The target is an HTH arsR-type domain-containing protein.

Target sequence: MRPYKHPAADEFLLERVLYALSDSIRLEIVRHLARVECATCGELDGGRPKSTVSHHFKVLREAGLVLTESTGTSHMNTLRRADIESRFPGLLTAILSQAESFSPPSKKAA

Starting minibinder sequence: SISEREKRLIDRIVEHLENIMKFMSPEEFENLAEFIASDFRKEQGEEAAEELRRKLKELLKKMEQ

Backbone model:
């Protein structure tokens, strides 16, 4: 298998990152990856055609949001959170903070 | 006095953010917009960043309506 092309963190372009996040399917993928740490394309496809999902992952990879790695017969996708946070502090946090507003109260846990 | 290239880049950024703002609160969008204008200044200069900031404030007003 050939490795996927991923930009270095200092090569991320603001406009390309924003373009990648400006689609509801791609935002859904990013939000899922924030929850599960890594997933295959099949786990993230939402029942959509493979060609559609493949395109979305290409856009996400080229923007620097997603890292895809081959592990044997699988392709695992992870969110490049640390790299994006380093280049664009606060960007992913703002986008991901809309996931759920409800959480159970803490019992004075530290 | 911003260049035509800068105007087109600003327009693309505003277009992307208009789509993104559907998925965030006004407070989160305002914080994001401030960061983006500050980051844009590093590469495009103060005048272009102020133009971008102005357009993002217009988007925020739309969002709050």
């Amino acid at each position: 298998m050939r490795p996927y092309k991923h930009p270095a963190a200092d090569e991320f372009l603001l406009e390309r990152v924003l373009y990648a996040l400006s689609d509801s399917i791609r935002l859904e993928i990013v939000r899922h990856l924030a929850r599960v740490e890594c997933a295959t394309c099949g786990e993230l496809d939402g029942g959509r055609p493979k060609s559609t999902v493949s395109h979305h992952f290409k856009v996400l990879r080229e923007a620097g949001l997603v890292l895809t790695e081959s592990t044997g017969t699988s392709h695992m996708n992870t969110l490049r959170r640390a790299d994006i946070e380093s280049r664009f502090p606060g960007l992913l946090t703002a986008i991901l903070s809309q996931a759920e507003s409800f959480s159970p109260p803490s019992k004075k846990a530290a | 006095s911003i260049s035509e290239r800068e105007k087109r880049l600003i327009d693309r950024i505003v277009e992307h953010l208009e789509n993104i703002m559907k998925f965030m609160s006004p407070e989160e969008f305002e914080n994001l917009a401030e960061f983006i204008a500050s980051d844009f200044r590093k590469e495009q200069g103060e005048e272009a960043a102020e133009e971008l900031r102005r357009k993002l404030k217009e988007l925020l007003k739309k969002m709050e309506q």

All structures and binding outcomes here are computational predictions, and none has been measured.

## I13L

I13L, in the binder's first helix, gives a large predicted loss. Isoleucine lies against target E15 and L18, while leucine keeps only E15. Binder H16 also loses its hydrogen bond to target E15, and binder E43 its salt bridge to target R87. The two side chains are the same size, so branching probably matters. The starting design stays in place.

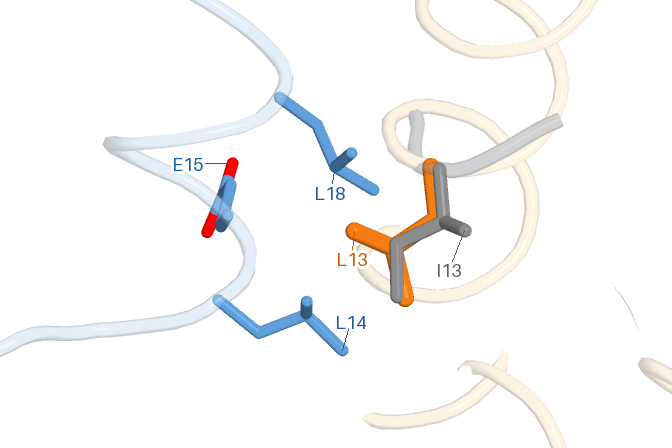
I13L beside target L14, E15 and L18, with the old side chain gray, the new one orange and target residues blue. Dashes in these pictures mark polar contacts in a single prediction; the text counts only contacts that most of the models share.

## L32A + D39E

With L32A + D39E, both in the second helix, predicted binding is sharply reduced. Binder L32 originally touches target L91, while D39 pairs with target R87 and rests against F88. The variant has no reliable bound structure, and either the lost hydrophobic bulk or the longer acid could be responsible.

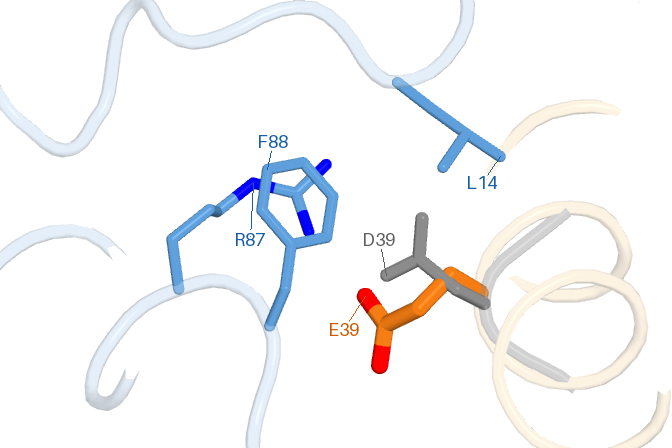
D39E overlaid on the earlier pose, near target L14, R87 and F88.

## R12H + F35V

R12H + F35V brings a large predicted loss. On the binder's first helix, R12 forms a salt bridge with target E15; on the second, F35 covers target F88 and P89. The new contacts are uncertain, but both replacements have less reach, and histidine is mostly uncharged.

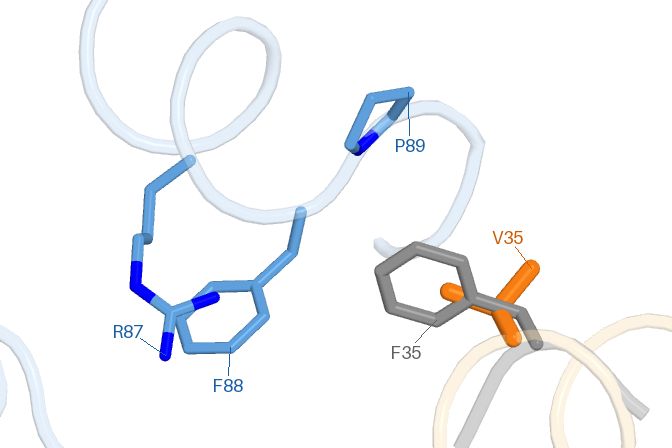
F35V overlaid on the earlier pose, near target R87, F88 and P89.

## L17F

L17F greatly reduces predicted binding. This first-helix leucine makes a nonpolar contact with target L18, and with phenylalanine the binder cannot be placed with confidence. The ring is also hydrophobic, so its bulk or rigidity is the likelier problem.

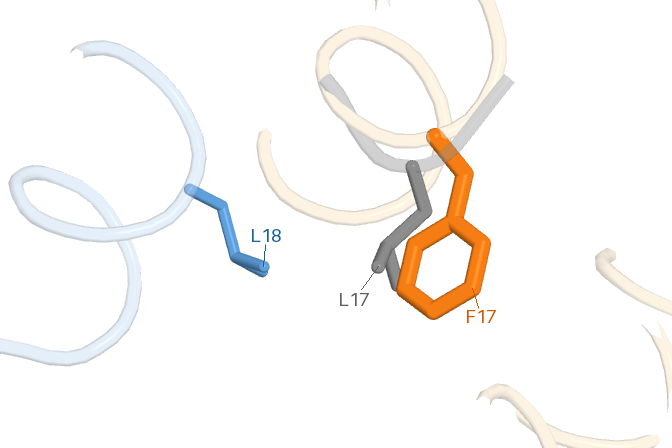
L17F next to target L18.

## H16L + D39K

For H16L + D39K, the predicted loss is large, and the binding geometry is unresolved. Binder H16 normally sits against target E15, L18 and Y19, making a hydrogen bond to E15 that leucine cannot form. Lysine at binder position 39 would put a positive charge near target R87. Either change could hurt.

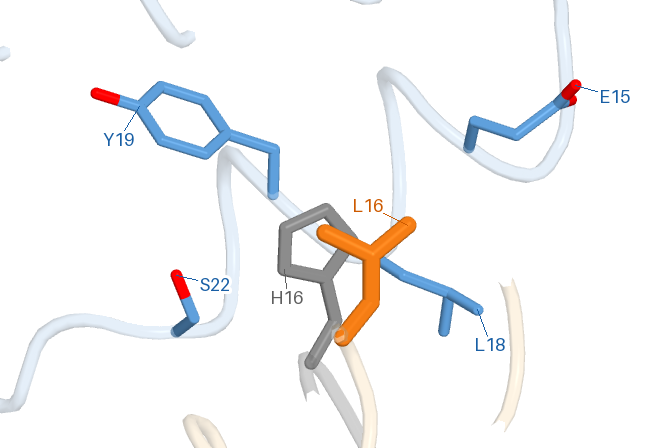
H16L among target E15, L18, Y19 and S22.

## F35Y

After F35Y, predicted binding falls steeply. The mutation adds only a hydroxyl to the ring that meets target F88 and P89. Burying a polar group against this nonpolar loop may be costly, though there is no dependable structure to confirm it.

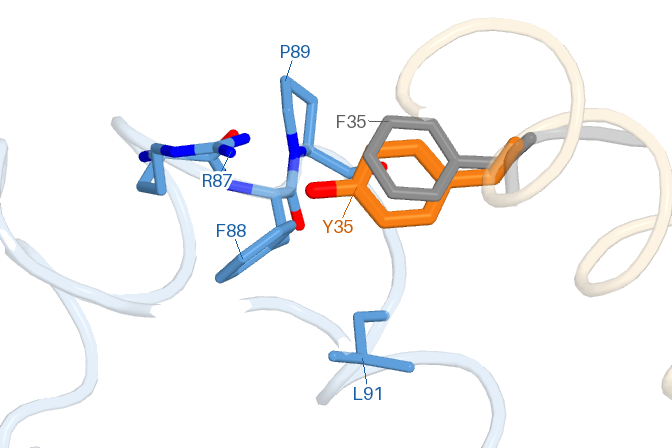
F35Y overlaid on the earlier pose, near target R87, F88, P89 and L91.

## L17Y + E28R

L17Y + E28R produces a large predicted loss. It replaces the leucine touching target L18 and the second-helix glutamate that hydrogen-bonds to target S97 and Q98, leaving the binder's placement uncertain. Given L17F, the ring at position 17 could be enough, so this says little about arginine.

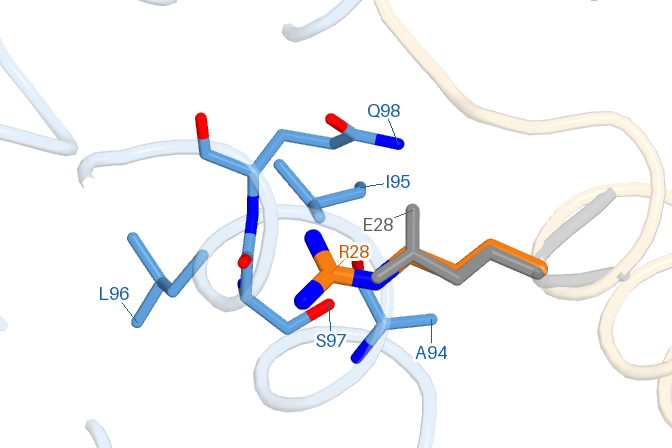
E28R overlaid on the earlier pose, near target A94, I95, S97 and Q98.

## L17E

With L17E, predicted binding is much reduced, and no convincing complex emerges. Glutamate would bring a charge to the contact with target L18, which probably offers nothing to repay the cost of shedding water.

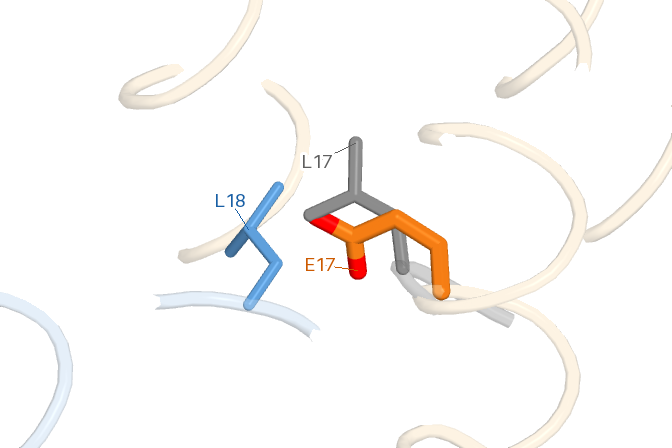
L17E next to target L18.

## L9I + H16F

L9I + H16F leads to a large predicted loss. Both original first-helix residues touch target E15, and H16 also reaches target L18 and Y19. Phenylalanine removes histidine's polar atoms, while isoleucine branches closer to the backbone. The new contacts are unresolved, and the two effects cannot be separated.

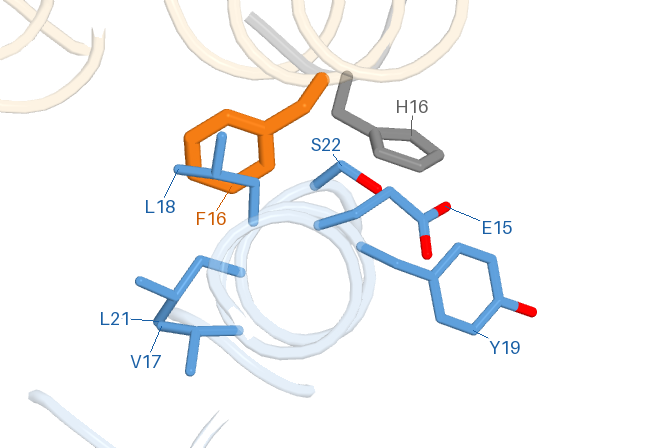
H16F overlaid on the earlier pose, near target E15, L18, Y19 and S22.

## S25K

S25K leaves predicted binding essentially unchanged. Serine, in the loop between the binder's helices, has no consistent target contact, and lysine only grazes target Q98. The position appears peripheral, and the mutation is not kept.

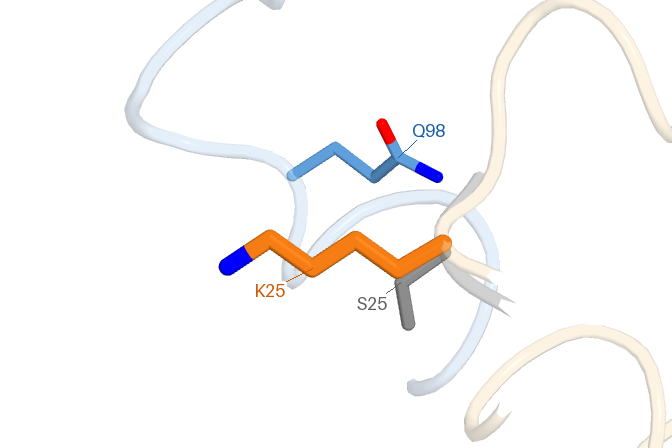
S25K next to target Q98.

## I20N + I36N

The pair I20N + I36N causes a large predicted loss, with no trustworthy bound arrangement. Binder I20 originally meets target L18, L21 and S22 from the first helix, and I36 meets target L14 and L18 from the second. Polar amides probably suit this leucine-rich surface poorly, though neither mutation is tested alone.

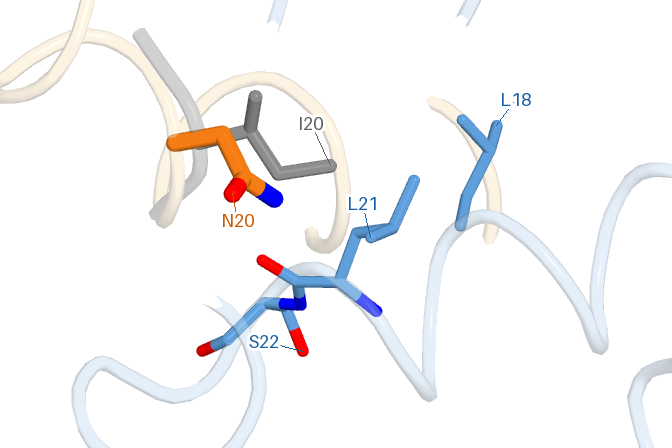
I20N overlaid on the earlier pose, near target L18, L21 and S22.

## R12Y

R12Y strongly reduces predicted binding. Where tyrosine would sit is unclear, but it cannot replace arginine's salt bridge to target E15. This suggests that a long, positive side chain matters here, which also fits the variant containing R12H. The starting sequence is still the best design so far.

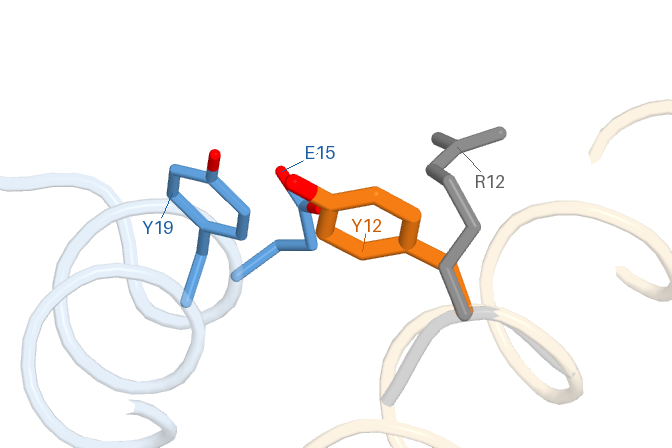
R12Y overlaid on the earlier pose, near target E15 and Y19.

## E28F

E28F gives a predicted gain. Glutamate's hydrogen bonds to target S97 and Q98 give way to a ring lying against Q98. Meanwhile, binder F35 takes over the contact with target L91 from binder L32. Exposed hydrogen bonds compete with water, so covering this surface with a ring may be worth more. This variant becomes the best design so far.

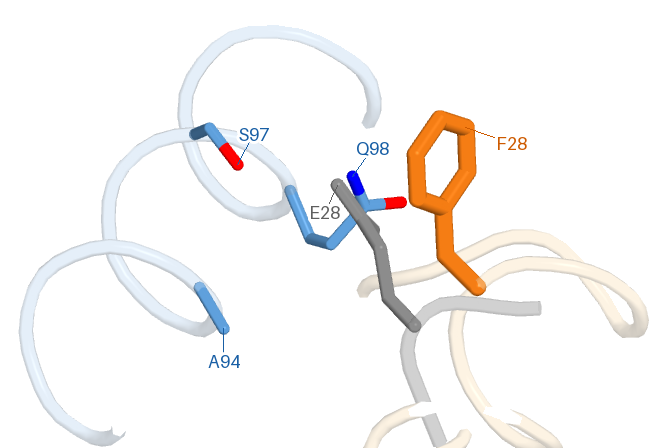
E28F beside target A94, S97 and Q98.

## F23M + I36N

Adding F23M + I36N results in a large predicted loss. At the end of the binder's first helix, methionine keeps phenylalanine's contacts with target S24 and L27 and adds S22 and D23. Asparagine at 36, however, loses target L14 and L18.

The binder shifts: its S25 hydrogen-bonds to target Q98 and its F28 reaches target A94 and I95, but its N19 leaves target S22 and its F35 leaves target F88 and P89. Both variants containing I36N fare badly, making it a suspect without clearing F23M. Neither mutation is kept.

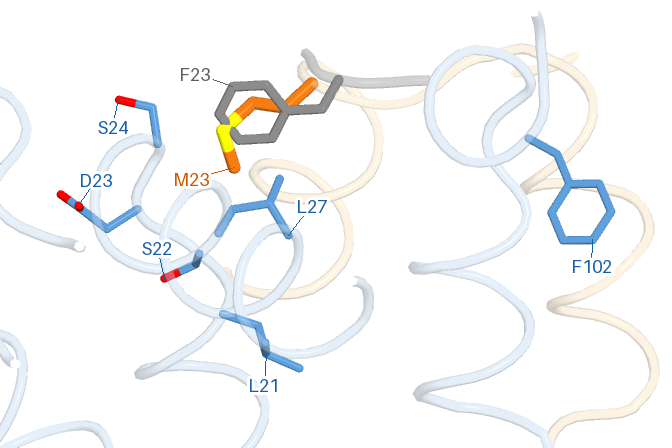
F23M among target S22, D23, S24 and L27.

## H16K + N19H

With H16K + N19H, predicted binding drops far below the best design so far. The original first-helix residues cover target E15, L18, Y19 and S22. Lysine might seem a natural partner for E15, yet no reliable complex is predicted, and the contacts cannot explain why.

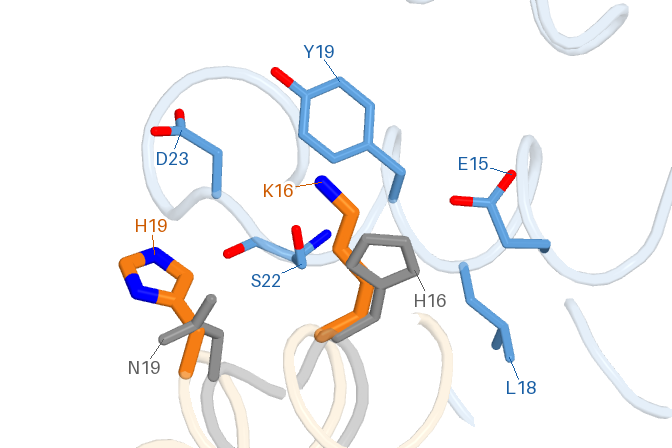
H16K + N19H overlaid on the earlier pose, near target E15, L18, Y19 and S22.

## F35I + D39I

F35I + D39I improves predicted binding. Binder position 35 trades target F88, P89 and L91 for G90, while position 39 gives up its salt bridge to target R87 and stays against F88. Elsewhere, binder F28 gains target S97, and binder I36 gains target L91.

The isoleucines may give the second helix a better nonpolar fit along this target loop, though neither can be credited alone. Both join E28F in the best design so far.

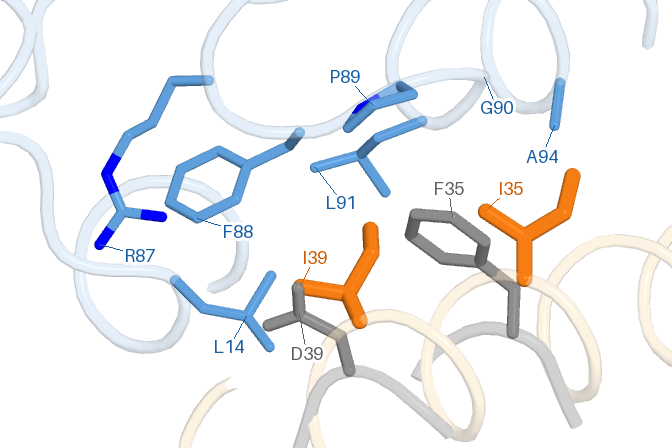
F35I + D39I beside target R87, F88, P89, G90 and L91.

## L17M + L32F

After L17M + L32F, predicted binding is about the same. Methionine preserves the contact with target L18, perhaps because it is both nonpolar and flexible. Binder L32, which now touches target I95, becomes a ring that also reaches target L18, L91 and A94. Binder F23 gains a backbone hydrogen bond to target Q98, and binder I39 reaches target L91. The extra contacts bring no clear predicted gain, and the pair is not carried forward.

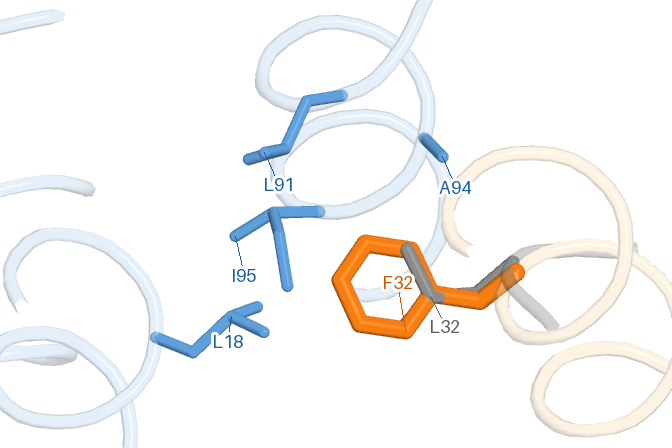
L32F among target L18, L91, A94 and I95.

## What this target wants

The best design overall carries E28F + F35I + D39I, a large predicted gain over the start, and its interface is modelled with confidence.

Final sequence: SISEREKRLIDRIVEHLENIMKFMSPEFFENLAEIIASIFRKEQGEEAAEELRRKLKELLKKMEQ

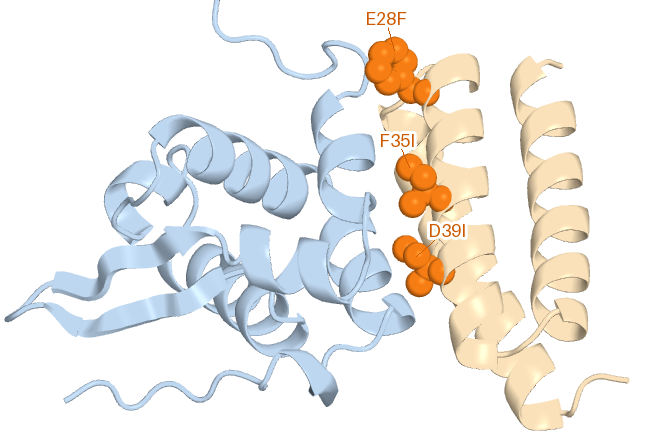
The final complex, with the target pale blue, the binder pale orange and side chains that differ from the start as orange spheres.

The predictions favor aliphatic side chains around target L18, supplied by binder I13, L17, I20 and I36. Shape appears to matter: isoleucine beats leucine at 13, and position 17 tolerates methionine alongside L32F but fares poorly with rings or glutamate. Variants with asparagine at 20 or 36 also fare poorly.

Beside that core, they favor binder R12 paired with target E15, and binder H16 against target E15, L18 and Y19, although H16 is only ever replaced together with another residue. The final design also retains binder F23 against target D23, S24 and L27, and the salt bridge from binder E43 to target R87.

Along the binder's second helix, the predictions favor phenylalanine at 28 against target S97 and Q98, a sizeable hydrophobe at 32 against target I95, and isoleucines together at 35 and 39 against target G90 and F88. A salt bridge from 39 is dispensable in that combination. They argue against tyrosine at 35, against giving up arginine at 12, and against polar or charged groups in the aliphatic core.